Biochemist: A loop phenylalanine stands out among the lysines and arginines of this site on Arabidopsis Protein LURP-one-related 7. The target sequence is: MADSETPYHPDPEDLRRIPVDLFASKKLPGLSSGDLGFADSSEHLVFILRKSSSSLKSLLDSSGVPLFSISRLHNGVWELHKGDVEKRKDLVLTVKRTSKRFSKTESEVSFAGESSENLVIKGVPFQKSCTIYSQDSIVAQTSLMYKLRQIYVGRSKFRLTIFPGSIDHSLVVAMVAIFLQG

The starting nanobody, numbered sequentially like the target, is: ELQLVESGGGLVQAGGSLTVSCAASGFTFDDYAMGWSRQAPGKERELVAGITSGGSTYYADTVKGRFTISRDNAKNTLYLQMNSLKPEDTAMYYCAADQWYDSSGYEYFDYWGQGTQVTVSG

Predicted structure:
């Protein structure tokens, strides 16, 4: 059995085929009061969601550097722009509610530019439930961890699973944040 | 300091209607998810209805079609319109608020009011 030609280190594309879990919590090491943190399985912060006003939020990296600004328009449409809330640049995507039946909500994500493909988000925002679809494929999905009495005493938490694909994880987190806020 | 004050409770006959309201102060009302929970004597607290900052609503199966939650952000007020009331709707009704609302598992909300009693006779 000659395996000397097979590399022992994993192919980078194989590593990208594994789903990634992020854990949302209001109480994590290094997280400021009032922020919502998204951490990896080792409780290291990956993204921070910070509120600036009733209709304006920032998504930050683990170092606190602004990645996107999230704003709600008067007509109920949400916009995601690159950069800080004060220096907003290119529009990246919009999210618009397309259906609401009692507790169940559907929204459509439209990317700026020439992309012809939209995403669909379905779920129950009030219950931290959402699933993001690209046509027939699931891009990401939330799970309700705190119903199992998690070790994070007195805190509520949900899990966001991001499936392998081409969509940037920071965009997925932004879309979830928008959908769950309404 | 965040405060939630419920009002509008009382005695009503079965089949009747009642609106309870919740006046909020000490925070930016628009930013918060709001909800109504109820607790009948000897029973666990139950989330009855919720509304996100963006206006998406939730109703428990026991009240769907009879109760309507709404919010008036200009007046910092949350409402619960209760129609076709039944004796089993008798409970203390609590207003609640949360910036990053959690689901109905264990801790529904960070902030709670003192409650208003609704009693349905007949």
């Amino acid at each position: 059995m000659a395996d000397s030609e097979t590399p022992y280190h994993p192919d980078p594309e194989d590593l990208r085929r594994i789903p990634v879990d992020l854990f949302a919590s209001k109480k994590l090491p290094g997280l400021s009061s009032g922020d919502l943190g998204f951490a990896d399985s080792s409780e290291h912060l990956v993204f921070i969601l910070r509120k600036s006003s009733s209709s304006l939020k920032s998504l930050l990296d683990s170092s606190g550097v602004p990645l996107f600004s999230i704003s709600r328009l008067h007509n109920g449409v949400w916009e995601l722009h690159k950069g800080d809330v004060e220096k907003r640049k290119d529009l990246v995507l919009t999210v618009k509610r397309t259906s609401k039946r009692f507790s169940k909500t559907e929204s459509e994500v439209s990317f700026a530019g020439e992309s012809s493909e939209n995403l669909v988000i379905k779920g129950v925002p009030f219950q931290k439930s959402c699933t993001i679809y690209s046509q027939d494929s699931i891009v990401a999905q939330t799970s309700l961890m705190y119903k199992l009495r998690q070790i994070y005493v007195g805190r509520s938490k949900f899990r966001l699973t991001i499936f392998p694909g081409s969509i940037d994880h920071s965009l997925v987190v932004a879309m979830v944040a928008i959908f769950l806020q309404g | 300091e965040l405060q939630l004050v419920e009002s509008g409770g009382g005695l009503v006959q079965a089949g009747g209607s009642l609106t309870v309201s919740c006046a909020a102060s000490g925070f930016t009302f628009d930013d918060y998810a709001m909800g109504w929970s109820r607790q009948a004597p000897g029973k666990e607290r139950e989330l009855v209805a919720g509304i996100t900052s963006g206006g998406s609503t939730y109703y428990a199966d026991t009240v769907k079609g009879r109760f309507t939650i709404s919010r008036d952000n200009a007046k910092n007020t949350l409402y619960l319109q209760m129609n076709s009331l039944k004796p089993e709707d008798t409970a203390m009704y609590y207003c609640a608020a949360d910036q990053w609302y959690d689901s109905s598992g264990y801790e529904y909300f960070d902030y709670w009011g003192q409650g208003t009693q609704v009693t349905v006779s007949g």

Structural biologist: That design, our first reference, cannot be placed reliably on the target. Every structure and binding change here is computed, and none is measured.

Biochemist: What should I expect from the nanobody substitutions I to F at position 51 in CDR2 and Y to I at 101 in CDR3?

Structural biologist: No predicted improvement. Neither design settles into a convincing pose, so contacts offer no explanation.

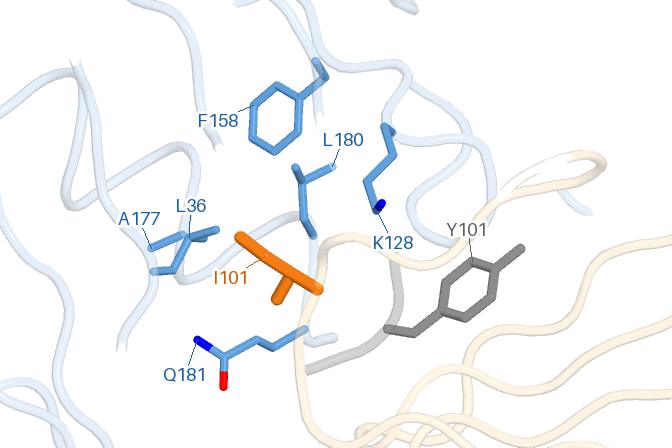
Y to I at 101 near target L36, K128 and F158, with the old binder overlaid on the new pose, old side chain gray, new orange and target blue. Dashes in these pictures mark polar contacts in a single prediction; the text counts only contacts that most of the models share.

Biochemist: How would W to Y at 100, Y to L at 101 and Y to W at 106, all in CDR3, change the interaction?

Structural biologist: It would be just as poor, by prediction. Placement remains uncertain, and the reference stays.

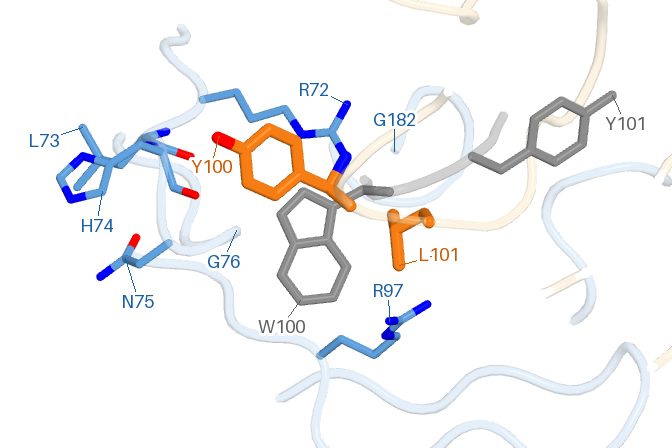
W to Y at 100 and Y to L at 101, overlaid near target R72, H74 and R97.

Biochemist: Does W to Y at 100 with Y to W at 101 gain or lose affinity?

Structural biologist: It gains predicted affinity and becomes the reference. Y100 hydrogen-bonds to the backbone of target G34 and K51. W101 lies against target L36, L49, F158, A177 and L180, a hydrophobic patch that plausibly suits a large ring, though the substitutions share the credit.

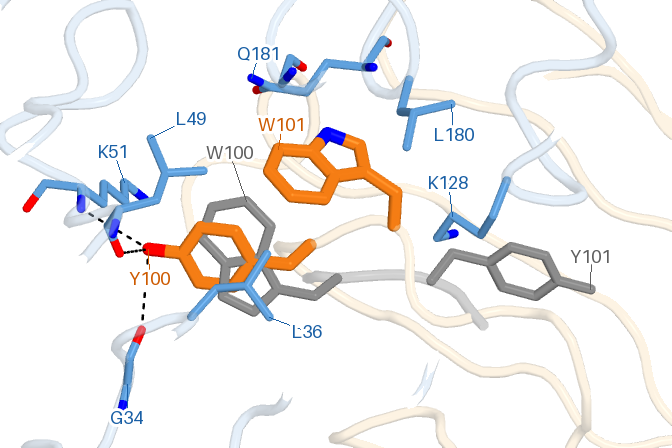
W to Y at 100 and Y to W at 101, beside target G34, L36, K51 and L180.

Biochemist: What about W to Y at 101, S to W at 103 and Y to S at 106?

Structural biologist: I expect diminished binding, so the reference holds. The mutant gives up W101's broad packing and has no dependable pose. Binder S103 only grazes target K128 in the reference and Y106 has no lasting partner, but any of the three could be responsible.

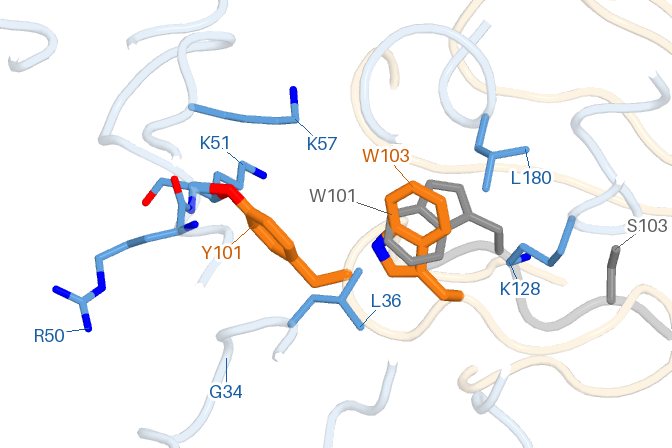
W to Y at 101 and S to W at 103, overlaid near target L36, K51 and K128.

Biochemist: And A to V at 33 in CDR1, with W to Y at 101 and Y to W at 106?

Structural biologist: That would weaken the modelled interaction, so it is dropped. Binder A33 brushes the loop phenylalanine, target F126, while the mutant's placement is unresolved. Losing W101 is again a suspect, but is not isolated.

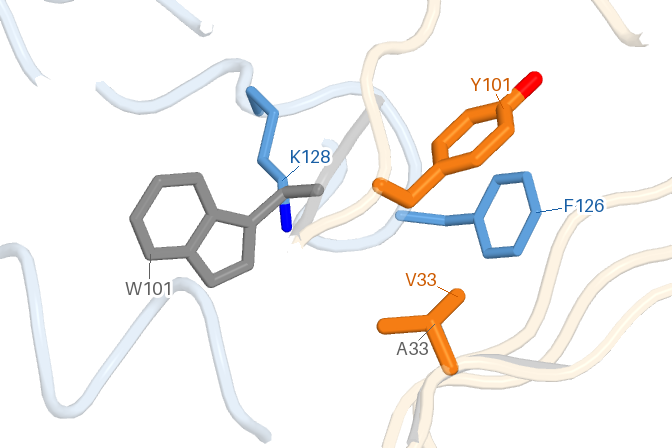
W to Y at 101 and A to V at 33, overlaid near target F126 and K128.

Biochemist: How does affinity respond to S to E at 53 in CDR2, W to F at 101 and E to Q at 107 in CDR3?

Structural biologist: The predicted gain is large, making this the reference. The pose shifts: F101 meets target Q127, K128 and L144, and E53 rests against target Q181, whose backbone the serine hydrogen-bonds to. Q107 just reaches target Q127, and binder D30 gains a salt bridge to target K51. The benefit may come from the whole rearrangement.

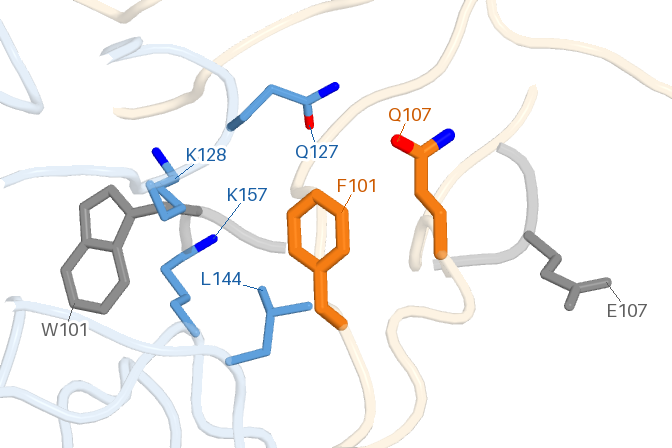
W to F at 101 and E to Q at 107, overlaid near target Q127, K128 and L144.

Biochemist: What is expected of Y to W at 100 alone?

Structural biologist: Essentially no effect on predicted binding, so Y100 stays. Tyrosine lies along target R155, S156 and K157, and tryptophan along R149 and R155. Either ring can plausibly pair with these long, positively charged side chains.

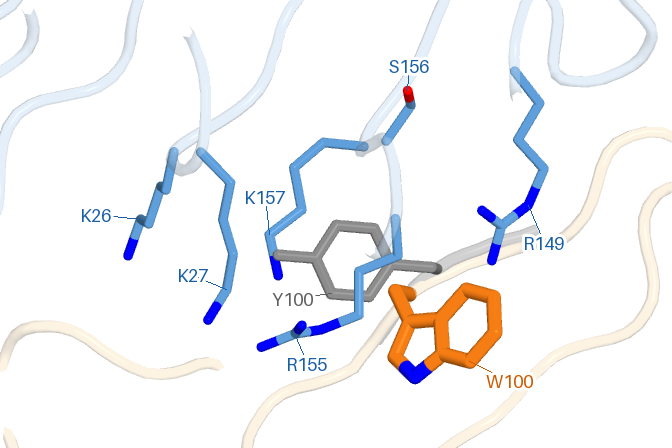
Y to W at 100, beside target R149, R155, S156 and K157.

Biochemist: What would E to S at 53, Y to W at 106 and Q to E at 107 do?

Structural biologist: They would greatly weaken the computed interaction and are discarded. No trustworthy pose remains to replace the contacts of E53 and Q107 with target Q181 and Q127. F101 is still present, so it seems insufficient by itself.

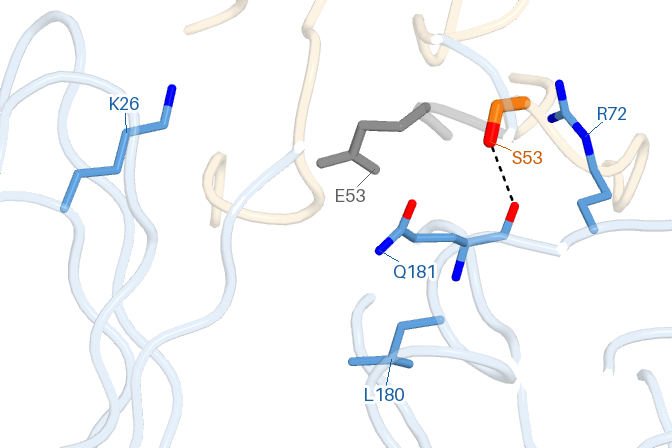
E to S at 53, near target K26, R72 and Q181.

Biochemist: Does Y to W at 100 with S to T at 103 gain or lose affinity?

Structural biologist: It loses a great deal of predicted affinity, and the reference stands. In a shifted pose, W100 reaches target L36, L49 and K51, while binder position 103 trades target Y146 for F126 and K128. Binder D30 loses its salt bridge. Since W100 alone is neutral, threonine's branched side chain appears costly in this combination.

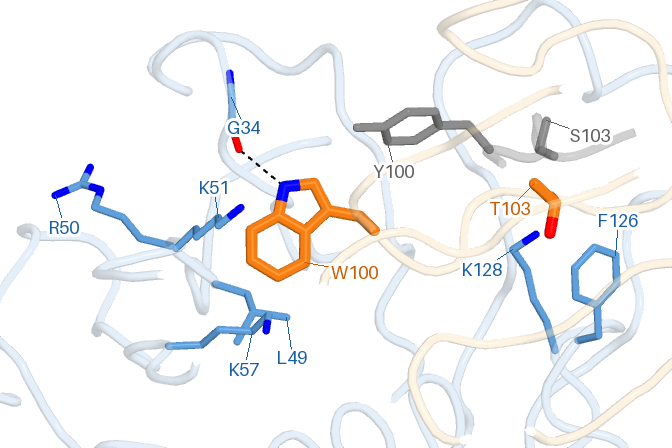
Y to W at 100 and S to T at 103, overlaid near target L49, K51, F126 and K128.

Biochemist: What do you expect from E to S at 53, F to Y at 101 and Q to E at 107?

Structural biologist: Sharply diminished binding is predicted, so nothing carries forward. The binder moves, Y101 meets target L36, L49 and K128, and S53 hydrogen-bonds to the backbone of target Q181. Binder D30's salt bridge and G54's hydrogen bond to target R72 disappear, which may outweigh those contacts.

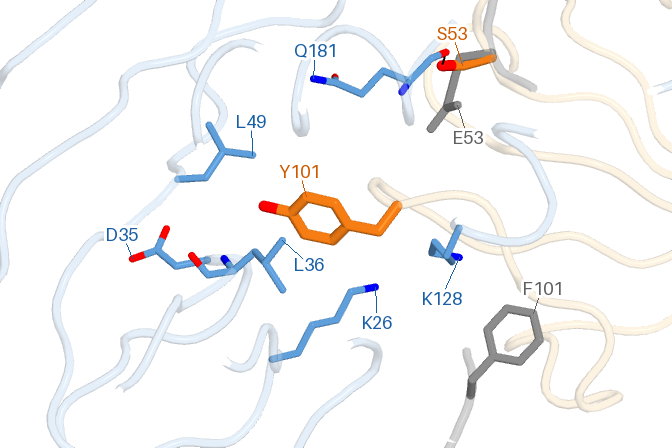
F to Y at 101 and E to S at 53, overlaid near target L36, L49, K128 and Q181.

Biochemist: How would S to Y at 56, in CDR2, affect the interaction?

Structural biologist: It would weaken it in the model, so serine stays. Both residues hydrogen-bond to target R97. Tyrosine adds packing against target T105 but forfeits serine's bond to the backbone of target G182, and binder G54 and Y58 lose contacts. The ring's bulk may displace its neighbours.

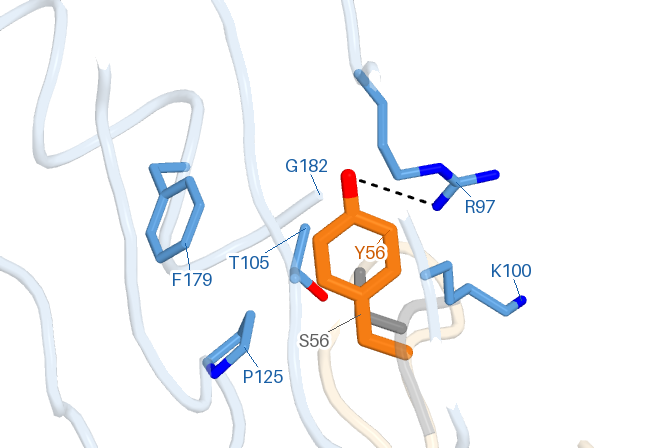
S to Y at 56, beside target R97, T105, P125 and G182.

Biochemist: What happens to affinity with F to R at 27 in CDR1, plus Y to W at 100, D to G at 102 and Q to K at 107?

Structural biologist: Predicted affinity rises, and this becomes the reference. The pose shifts, taking position 100 from target R155 to L36, L49, R50, K51 and K57, with a hydrogen bond to the backbone of target G34. Binder E53 gains a salt bridge to target K57. Position 102 leaves target K147 and skims F126 and K128, while R27 and K107 have no steady partners. Glycine's flexibility might help the loop settle, but no substitution is isolated.

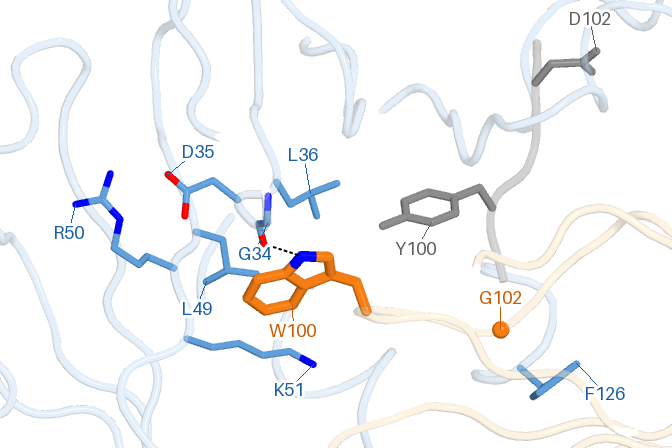
Y to W at 100 and D to G at 102, overlaid near target G34, L49, K51 and F126.

Biochemist: What is the outlook for G to A at 35 in CDR1, Y to S at 106 and K to W at 107?

Structural biologist: Slightly diminished binding is expected, and the reference is kept. Alanine's methyl adds contact with target F126, while 106 and 107 stay unengaged. The contacts don't explain the dip.

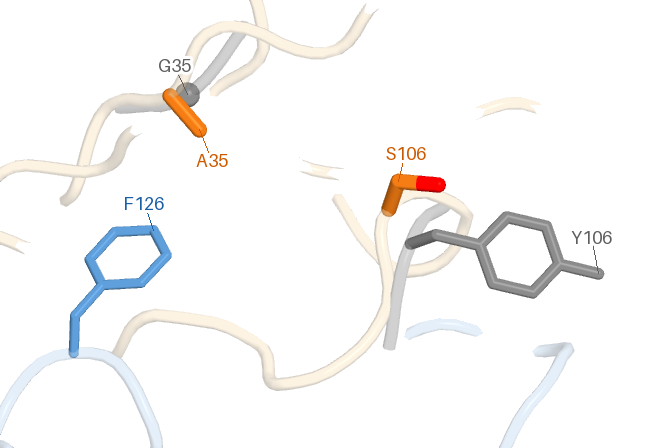
G to A at 35 and Y to S at 106, with target F126.

Biochemist: And G to A at 35 with Y to W at 106?

Structural biologist: That would probably weaken the predicted interaction, so it is set aside. A35 only grazes target F126, W106 finds no stable partner, and binder T57 loses its hydrogen bond to target K100. Both A35 mutants also change 106, so the cause is uncertain.

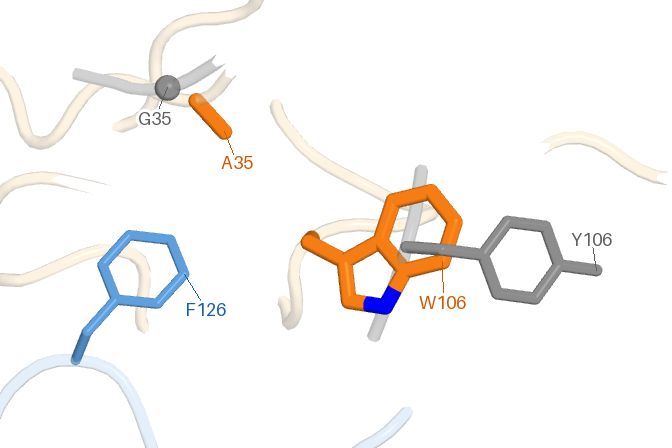
G to A at 35 and Y to W at 106, with target F126.

Biochemist: Which design is best overall?

Structural biologist: The one carrying R27, E53, F101, G102 and K107, with the original W100 restored. It is predicted to bind far better than the start, through a confidently modelled interface: ELQLVESGGGLVQAGGSLTVSCAASGRTFDDYAMGWSRQAPGKERELVAGITEGGSTYYADTVKGRFTISRDNAKNTLYLQMNSLKPEDTAMYYCAADQWFGSSGYKYFDYWGQGTQVTVSG

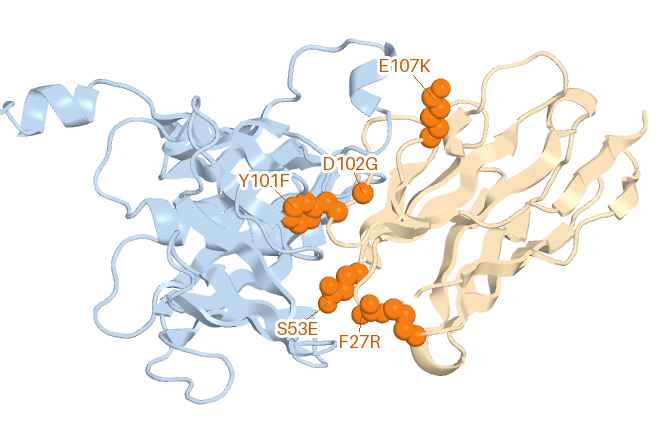
The final complex, with the target pale blue, the binder pale orange and side chains differing from the start as orange spheres.

Biochemist: So what does this target want from a binder?

Structural biologist: The predictions favor two CDR3 aromatics: W100 against target L49 and K51, and F101, which ends up in the hydrophobic patch around target L36, F158 and L180. They favor acidic partners for the surrounding positive charges, with binder D31 at target K51, E53 at target K57 and R72, and D98 and D110 at target K26. Binder L47, T52, Y58 and F109 surround target F126.

They also favor keeping small serines at binder positions 56 and 103 and, tentatively, glycine at 35. They argue against tyrosine at 56 and, though only tested in combinations, against returning to tyrosine at 101 or to serine at 53 with glutamate at 107.